# Designing a minibinder for ribosomal protein bS6

The target is small ribosomal subunit protein bS6 from Actinomycetes.

Target sequence: MRKYEICVIVHPDVDDRQVNGLLDKNLASFTAAGGTVDSIEVAGRRRLAYEIQKKPEGIYIFLKLTAEPAAVKELDRLFTLNEQIMRTKVFRDDSKKALKAKPRNHDVVVPPEKPSKPARQYKGDR

Starting binder: PPKSPEELYEEFMDLMAELYEKWRKNISEESIRRIYMIYVMEFEAMNPEQQEEFFKYLRRLLQ

Predicted structure:
């Protein structure tokens, strides 16, 4: 069993109920295969620096998982096939040397203010 | 001469390592990892010209 994180960007037109539905469906197969879902964070709609699939924003979802590599690979494949998901990427949590003393009370800090002005206000010719 | 995809990715990872060292002083490892994952997701969707623009933004964060 290894720890993994998956970041998923969902199509911005998908509402909260549909997000929960697609997660429930795909994660059911994952748990049936022996995977454990450690956490789910729906971080909400965010402006993208540049369009993905011609959409200027998407819904970011972060999953923390514990599973065999094969189960994670299958989950990633299912996410890739989902039409409501614009991007998916598996991140391995093998960097214990950097995270062994992880602060517990500082996890509410968001990224530095989104570059909503420079990236999203861009005139679109670059 | 144009940079290869490998050179662009290496430059991105170098900038991430510098930002990590700056951020780790006041930001939790978990939050830094989330920022990293967001930047990876967007960087990989960019073309080389957009990636060069993104490097300028990242360097400003180091200032």
């Amino acid at each position: 069993m290894r720890k993994y994180e998956i970041c998923v960007i969902v199509h911005p037109d998908v509402d909260d109920r549909q997000v929960n539905g697609l997660l429930d469906k795909n994660l059911a197969s994952f748990t049936a295969a022996g995977g454990t879902v450690d956490s789910i964070e729906v971080a909400g709609r965010r402006r993208l620096a540049y369009e993905i699939q011609k959409k200027p924003e998407g819904i970011y979802i972060f999953l923390k998982l514990t599973a065999e590599p094969a189960a994670v690979k299958e989950l990633d494949r299912l996410f890739t096939l989902n039409e409501q998901i614009m991007r998916t990427k598996v991140f391995r949590d093998d960097s214990k040397k950097a995270l062994k003393a992880k602060p517990r009370n500082h996890d509410v800090v968001v990224p530095p203010e989104k570059p909503s002005k420079p990236a999203r206000q861009y005139k679109g010719d670059r | 001469p144009p940079k290869s995809p490998e050179e662009l990715y290496e430059e991105f990872m170098d900038l991430m390592a510098e930002l990590y060292e700056k951020w780790r002083k006041n930001i939790s490892e978990e939050s830094i990892r989330r920022i990293y994952m967001i930047y990876v997701m967007e960087f990989e969707a960019m073309n080389p010209e957009q990636q060069e623009e993104f490097f300028k933004y990242l360097r400003r964060l180091l200032q």

Every structure here is modelled and every effect on binding is a prediction, not a measurement.

## Variant 1

The binder's alanine 17 to lysine and methionine 41 to isoleucine would impair predicted recognition: true? Ala17 has no steady contact, while Met41 rests against the target's Cys7, Ile9 and Arg87 to Lys89.

Not true; predicted recognition improves greatly, and this variant becomes the incumbent. Ile41 keeps that packing, though not a backbone hydrogen bond to Arg87, and Lys17 grazes the target's Ala98 and Leu99. The binder shifts, bringing its Tyr20 against the target's Lys100. A stiffer, branched side chain may suit the strand surface, but neither replacement is tested alone.

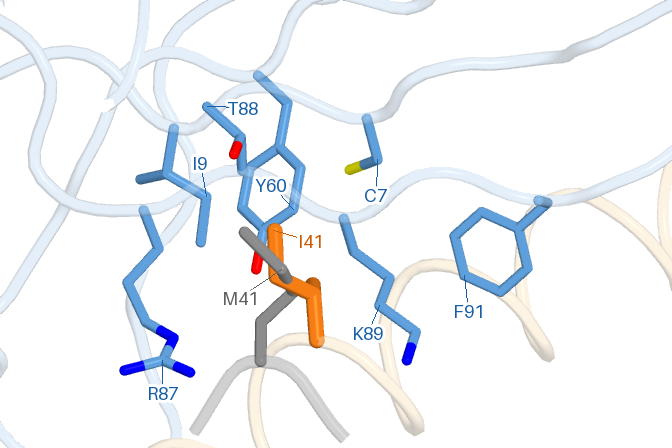
Methionine 41 to isoleucine near the target's Cys7, Ile9 and Arg87 to Lys89, with the old side chain gray, the new one orange and target residues blue. Only one of the repeated predictions is pictured each time, with dashes for its possible hydrogen bonds; the text follows the consensus of the predictions, so the two can differ.

## Variant 2

Is predicted binding lost with glutamate 29 to serine, methionine 37 to leucine, tyrosine 39 to phenylalanine and tyrosine 57 to arginine? Glu29 pairs with the target's Lys96 and Met37 covers its Glu5, Phe62 and Phe91; neither tyrosine makes steady contact.

Yes, predicted binding declines, so the incumbent stays. Leu37 keeps the same neighbors and Phe39 reaches the target's tail. However, Ser29 loses the salt bridge and Arg57 approaches the target's like-charged Lys123, both plausible costs.

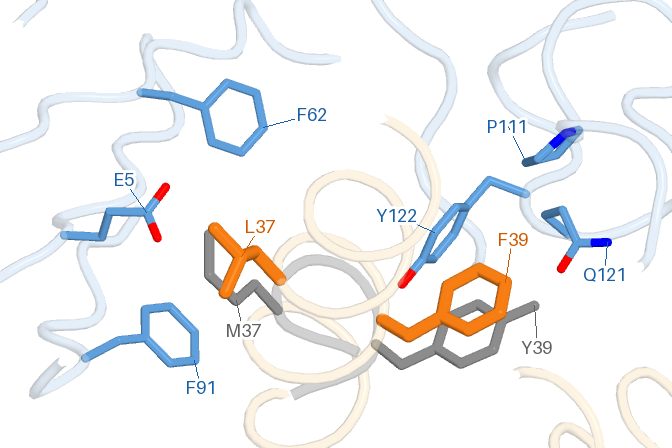
Methionine 37 to leucine and tyrosine 39 to phenylalanine, with the target's Phe62, Phe91 and Tyr122.

## Variant 3

Would asparagine 26 to tyrosine, arginine 33 to phenylalanine, valine 40 to serine and glutamate 44 to aspartate help or hurt? Asn26 makes no steady contact. Arg33 pairs with the target's Glu5, Val40 touches its Lys89 and Phe91, and Glu44 pairs with Lys89.

They help in the model, and all four enter the new incumbent. Phe33 spreads across the target's Glu5, Phe91, Ser95 and Lys96, Ser40 hydrogen-bonds to Lys89, and Asp44 keeps the salt bridge. Tyr26 stays clear. The binder's Glu29 and Glu30 also gain salt bridges to the target's Lys100 and Lys96, so broader packing and better charge pairing may both contribute.

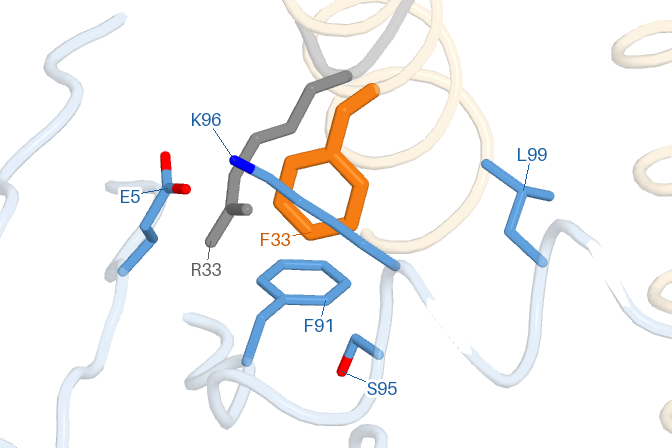
Arginine 33 to phenylalanine beside the target's Glu5, Phe91 and Lys96, with the old binder overlaid on the new pose.

## Variant 4

Would ordering glutamate 18 to glycine with arginine 60 to lysine give me a better binder? Glu18 leans on the target's Pro103; the binder's Arg60 has no steady partner.

No, the model predicts an equivalent binder, and the incumbent stays. Gly18 only brushes the target's Pro103 and Val109, and Lys60 remains unpaired. New binder contacts with Val108 and Val109 may offset the lost side chain.

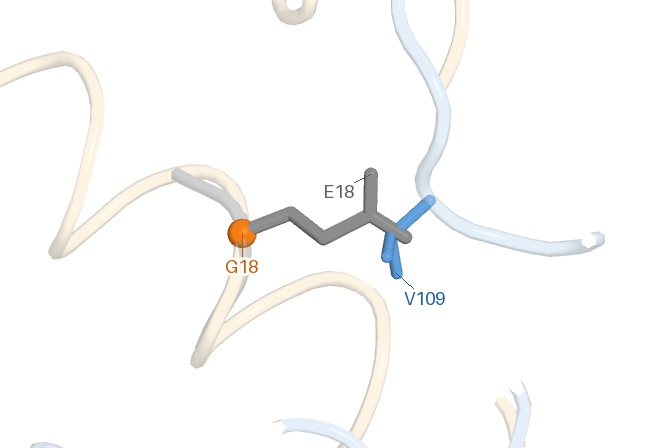
Glutamate 18 to glycine near the target's Val109, with the old binder overlaid.

## Variant 5

What is the call on aspartate 14 to asparagine with glutamate 18 to lysine: keep, cut or indifferent? Both residues touch the target's Pro103, and Asp14 also meets its Arg104.

Indifferent; predicted binding is flat and the incumbent stands. The packing survives, and Asn14 adds a hydrogen bond to Arg104's backbone. Charge seems to matter little here.

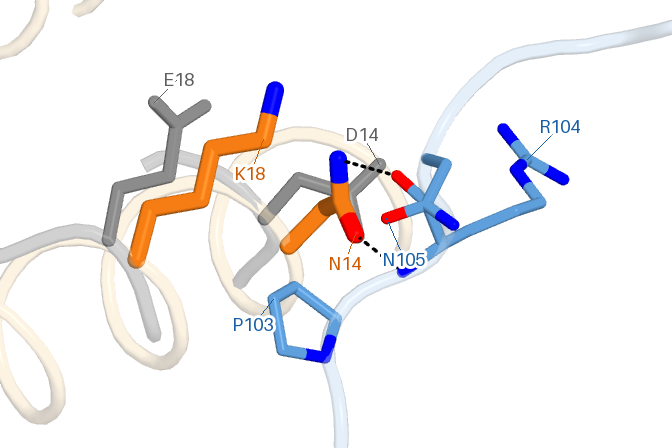
Aspartate 14 to asparagine and glutamate 18 to lysine beside the target's Pro103 and Arg104.

## Variant 6

Is a variant with tyrosine 9 to glutamine and glutamate 10 to aspartate tighter or looser in the model? The old residues just skim the target's Lys89 and Arg104, respectively.

Neither; predicted affinity matches the incumbent, which stays. Gln9 loses touch, while Asp10 forms a salt bridge with Arg104. Such a peripheral pair may gain little over contact with water.

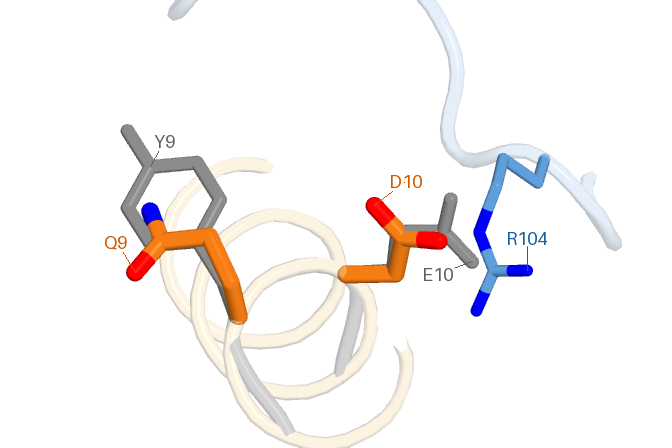
Tyrosine 9 to glutamine and glutamate 10 to aspartate, with the target's Arg104 and the old binder overlaid.

## Variant 7

Arginine 34 to asparagine, isoleucine 38 to valine, serine 40 to tryptophan and glutamine 50 to valine would impair predicted recognition: true? In order, these residues engage the target's Glu41 and Phe62; Arg46, Tyr60 and Phe62; Lys89 and Phe91; and Tyr50.

True, predicted recognition suffers badly and the variant is dropped. The model cannot place it reliably, so contacts offer no explanation. Removing a salt bridge and crowding Ser40's site are possible causes.

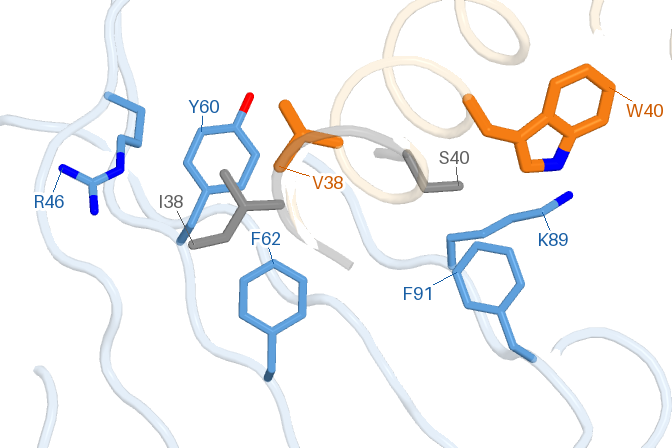
Isoleucine 38 to valine and serine 40 to tryptophan, with the target's Tyr60, Phe62, Lys89 and Phe91.

## Variant 8

Is predicted binding lost with tyrosine 9 to glutamate and glutamate 29 to aspartate? Tyr9 grazes the target's Lys89, and Glu29 both leans on and pairs with its Lys100.

No, predicted binding is preserved, and the incumbent remains. Glu9 has no steady partner. Asp29 gives up the packing but keeps the salt bridge, suggesting that the shorter acid can suffice.

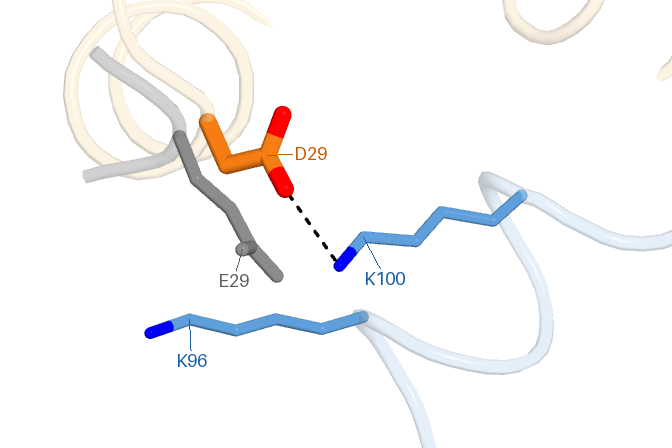
Glutamate 29 to aspartate near the target's Lys96 and Lys100.

## Variant 9

Would lysine 17 to arginine and glutamine 50 to arginine help or hurt? Lys17 lies along the target's Leu99, Ala101 and Pro103, and Gln50 against its Tyr50.

They hurt predicted binding and are discarded. Both arginines keep those neighbors, and Arg17 even adds a hydrogen bond to the backbone of the target's Ala98. The contacts do not explain the decline.

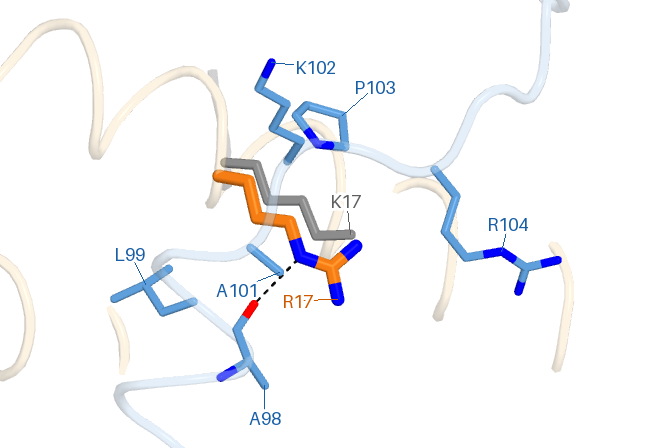
Lysine 17 to arginine beside the target's Ala98, Leu99, Ala101 and Pro103.

## Variant 10

Would ordering glutamate 7 to aspartate, glutamate 18 to arginine, glutamate 29 to aspartate and aspartate 44 to alanine give me a better binder? Glu7 has no steady partner; the others meet the target's Pro103, Lys100 and Lys89, respectively.

No, a much worse one is predicted, and the incumbent stays. None of the new residues holds a steady contact, and the binder's Ser40 loses its hydrogen bond to Lys89. Since Asp29 and other replacements at 18 are tolerated earlier, Ala44 is the leading suspect.

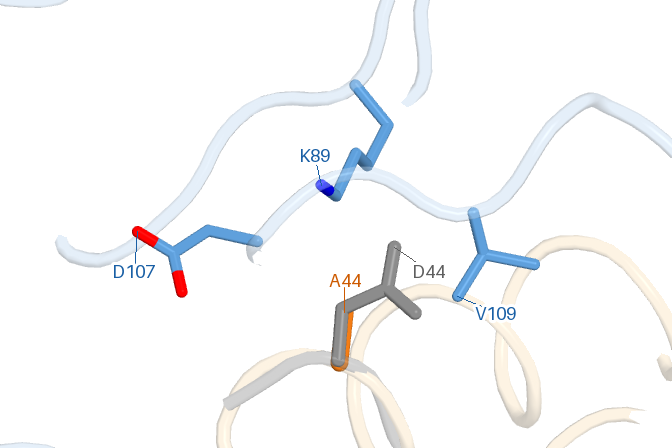
Aspartate 44 to alanine, with the target's Lys89 and the old binder overlaid.

## Variant 11

Keep, cut or indifferent on tyrosine 9 to phenylalanine, glutamate 18 to glutamine, tyrosine 20 to phenylalanine and alanine 45 to serine? In order, these touch the target's Lys89 (lightly), Pro103, Leu99 and Lys100, and Ile52 and Arg87.

Indifferent; predicted binding is level, leaving the incumbent in place. Phe9 loses touch, but the other three keep their neighbors, probably because their shapes change little.

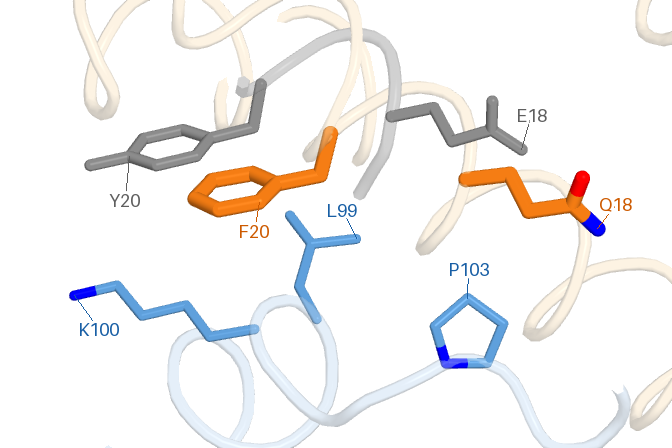
Tyrosine 20 to phenylalanine and glutamate 18 to glutamine beside the target's Leu99, Lys100 and Pro103.

## Variant 12

Do aspartate 14 to serine and arginine 34 to aspartate make a tighter or looser binder in the model? Asp14 touches the target's Pro103 and Arg104; Arg34 pairs with its Glu41 and rests on Phe62.

Much looser, by prediction, so both are dropped. Ser14 only skims Arg104. Asp34 finds the target's Arg120 but sits near Glu41, likely turning an attraction into repulsion.

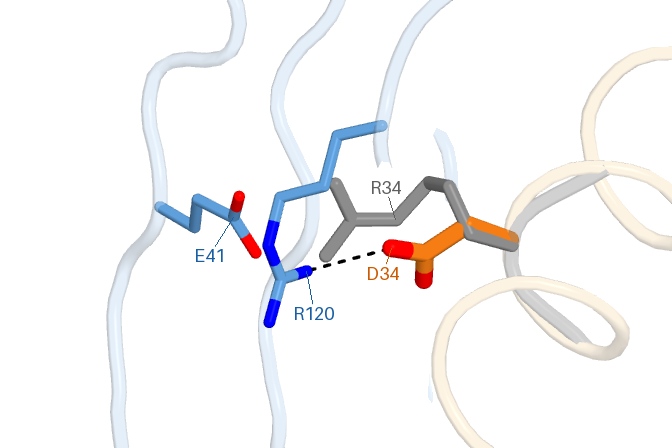
Arginine 34 to aspartate near the target's Glu41 and Arg120, with the old binder overlaid.

## Variant 13

Tyrosine 20 to arginine, methionine 37 to arginine, isoleucine 41 to valine and phenylalanine 54 to leucine would impair predicted recognition: true? Tyr20 covers the target's Leu99 and Lys100, Met37 and Ile41 sit on its strands, and Phe54 brushes its Tyr50.

True, predicted recognition falls sharply and the incumbent stays. No dependable pose emerges, so any cause is a guess, but an arginine between the target's Phe62 and Phe91 could be costly to bury.

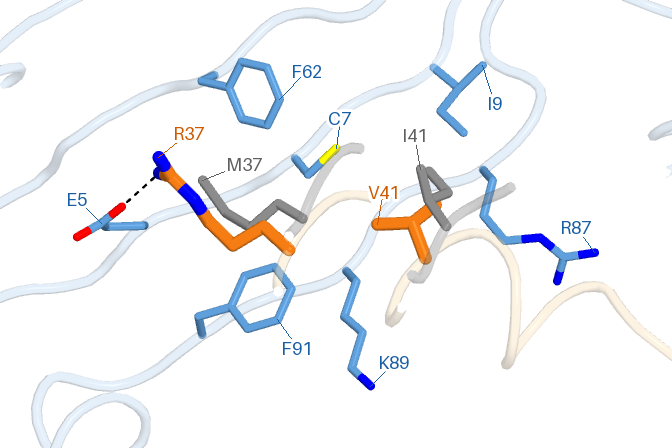
Isoleucine 41 to valine and methionine 37 to arginine, with the target's Cys7, Ile9, Phe62 and Phe91.

## Variant 14

Is predicted binding lost with tyrosine 9 to glutamine, aspartate 14 to asparagine, arginine 34 to methionine and glutamate 42 to valine? The first three meet the target's Lys89 (lightly), Pro103 and Arg104, and Glu41 and Phe62. Glu42 pairs with its Arg46, touches Leu48, and hydrogen-bonds to Tyr60 and Ala49's backbone.

Yes, predicted binding declines steeply, and the variant is discarded. Met34 retains packing without the salt bridge, and Val42 loses the whole polar network. Gln9 and Asn14 lose contact but are tolerated earlier, which points toward 34 and 42.

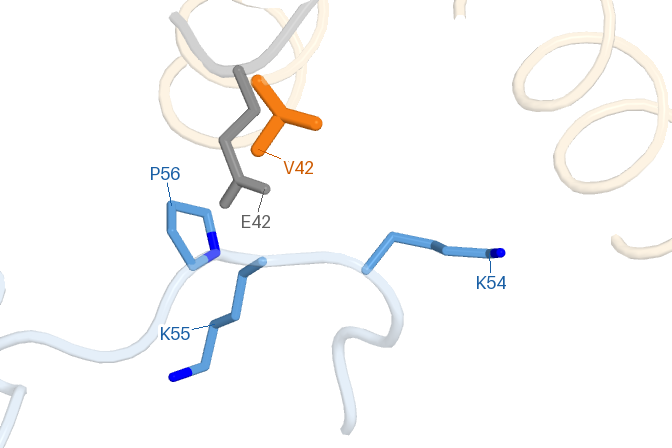
Glutamate 42 to valine near the target's Lys54, Lys55 and Pro56, with the old binder overlaid.

## Variant 15

Would tyrosine 9 to aspartate, isoleucine 41 to tryptophan, alanine 45 to tyrosine and glutamine 50 to asparagine help or hurt? Tyr9 skims the target's Lys89, Ile41 nestles by its Cys7 and Ile9, Ala45 meets Ile52 and Arg87, and Gln50 touches Tyr50.

They hurt greatly in the model, and none is kept. The binder's placement is too uncertain to read contacts, though two large rings may overfill the interface.

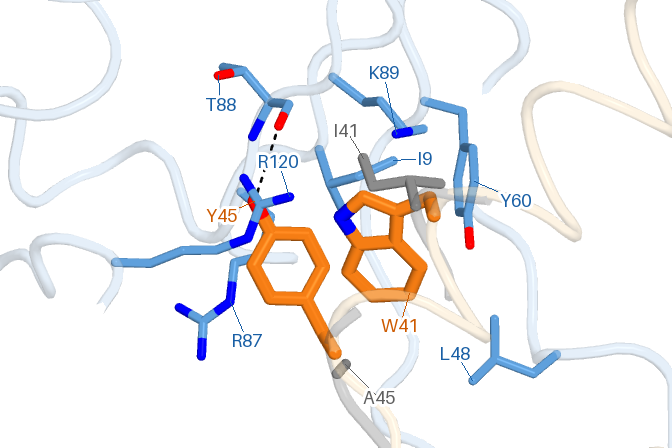
Isoleucine 41 to tryptophan and alanine 45 to tyrosine, with the target's Ile9, Leu48 and Arg87.

## Variant 16

Would ordering glutamate 6 to arginine, phenylalanine 33 to tyrosine, arginine 34 to glutamate and alanine 45 to leucine give me a better binder? Glu6 makes no steady contact; the others' partners include the target's Phe91, Glu41 and Ile52, respectively.

No, the prediction is a far worse binder, so the incumbent holds. Arg6 stays clear, Tyr33 loses Phe91, and Leu45 additionally reaches the target's Tyr50. Glu34 faces Glu41, again suggesting repulsion.

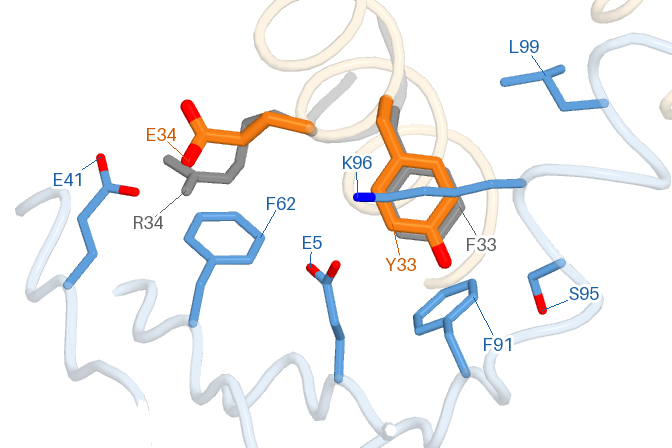
Phenylalanine 33 to tyrosine and arginine 34 to glutamate, with the target's Glu5, Glu41, Phe62 and Phe91.

## Variant 17

Keep, cut or indifferent on glutamate 21 to lysine, glutamate 30 to aspartate, serine 40 to glutamate and glutamine 50 to leucine? Glu21 grazes the target's Lys100, Glu30 pairs with its Lys64 and Lys96, Ser40 hydrogen-bonds to Lys89, and Gln50 touches Tyr50.

Cut; predicted binding worsens greatly. Lys21 and Leu50 lose contact, and Asp30 keeps only Lys96. Glu40 gains a salt bridge to Lys89, but the binder's Asp44 stops packing there, so the acids may compete.

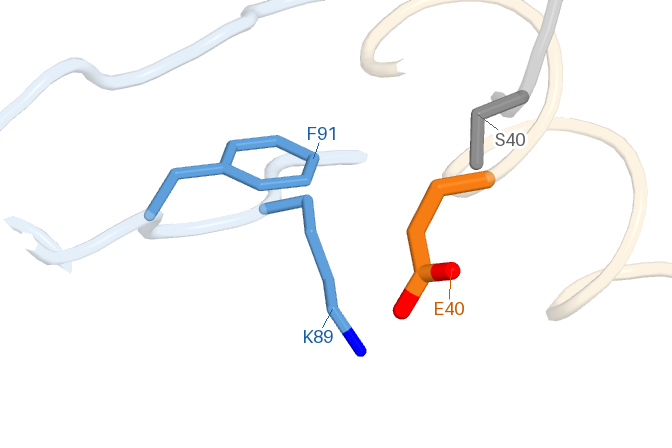
Serine 40 to glutamate beside the target's Lys89 and Phe91.

## Variant 18

Do glutamate 42 to tyrosine and glutamine 50 to aspartate make a tighter or looser binder in the model? Glu42 links the target's Arg46, Ala49 and Tyr60, while Gln50 rests on its Tyr50.

Far looser, by prediction, and the incumbent stays. Tyr42 still hydrogen-bonds to Tyr60 but loses Arg46 and Ala49, and Asp50 loses contact. A ring probably cannot stand in for the carboxylate, though Asp50 may share the blame.

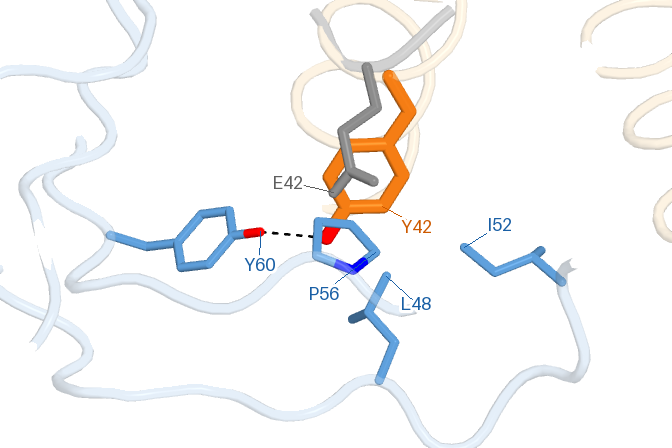
Glutamate 42 to tyrosine near the target's Ile52, Pro56 and Tyr60, with the old binder overlaid.

## Variant 19

Aspartate 14 to asparagine, lysine 17 to glutamine, glutamate 21 to arginine and aspartate 44 to glutamate would impair predicted recognition: true? The first three touch the target between Leu99 and Arg104, and Asp44 pairs with its Lys89.

Not true; predicted recognition stays steady, and the incumbent is retained. Asn14 and Gln17 add hydrogen bonds to the target's backbone, Arg21 meets its Pro103, and Glu44 pairs with both Arg87 and Lys89. Either acid seems to serve at 44.

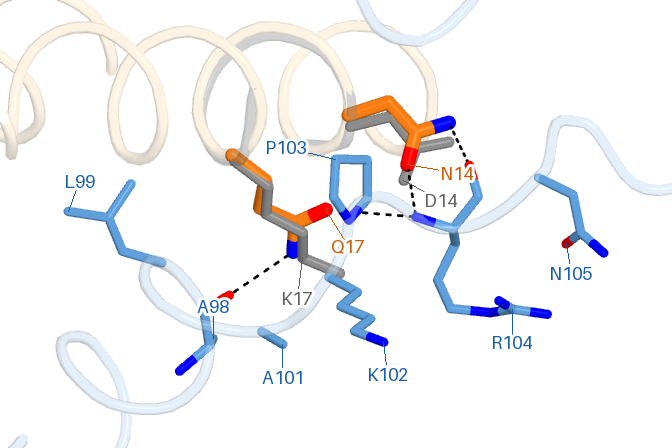
Lysine 17 to glutamine and aspartate 14 to asparagine beside the target's Ala98, Pro103 and Arg104.

## What this target wants

The best design is variant 3, which also carries both replacements from variant 1. It is predicted to bind far better than the start, with a confidently modelled interface.

Final binder: PPKSPEELYEEFMDLMKELYEKWRKYISEESIFRIYMIYSIEFDAMNPEQQEEFFKYLRRLLQ

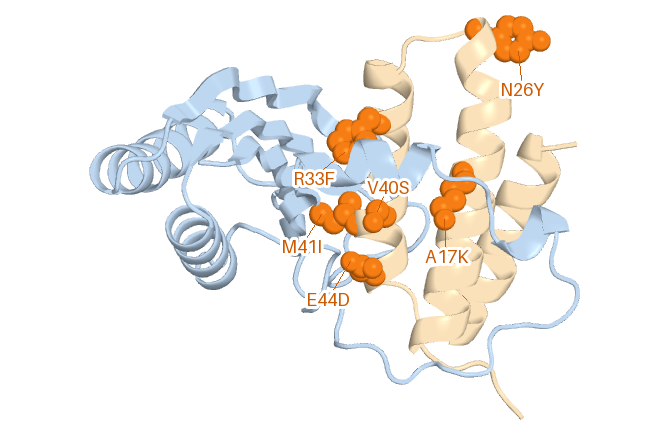
The final complex, with the target pale blue, the binder pale orange and side chains changed from the start as orange spheres.

Because replacements come in groups, individual preferences are inferences. The predictions favor a hydrophobic face on the binder's second helix, with Phe33, Met37, Ile38 and Ile41 covering the target's strands around Cys7, Ile9, Phe62 and Phe91, and small residues at 40 and 45.

Around that face, they favor matched charges: binder Arg34 against the target's Glu41, binder Glu42 against Arg46 and its hydrogen-bonding neighbors, an acid at 44 for Lys89, and acids at 29 and 30 for the nearby lysines. Every variant that replaces Arg34, Glu42 or Gln50 fares worse in the model.

The binder's first helix is more forgiving at 9, 14 and 18, with an aromatic ring retained at 20. The predictions argue against an acid at 34, a charge at 37 and bulky rings at 40, 41 or 45, and they show that an extra hydrogen bond or salt bridge need not improve a design.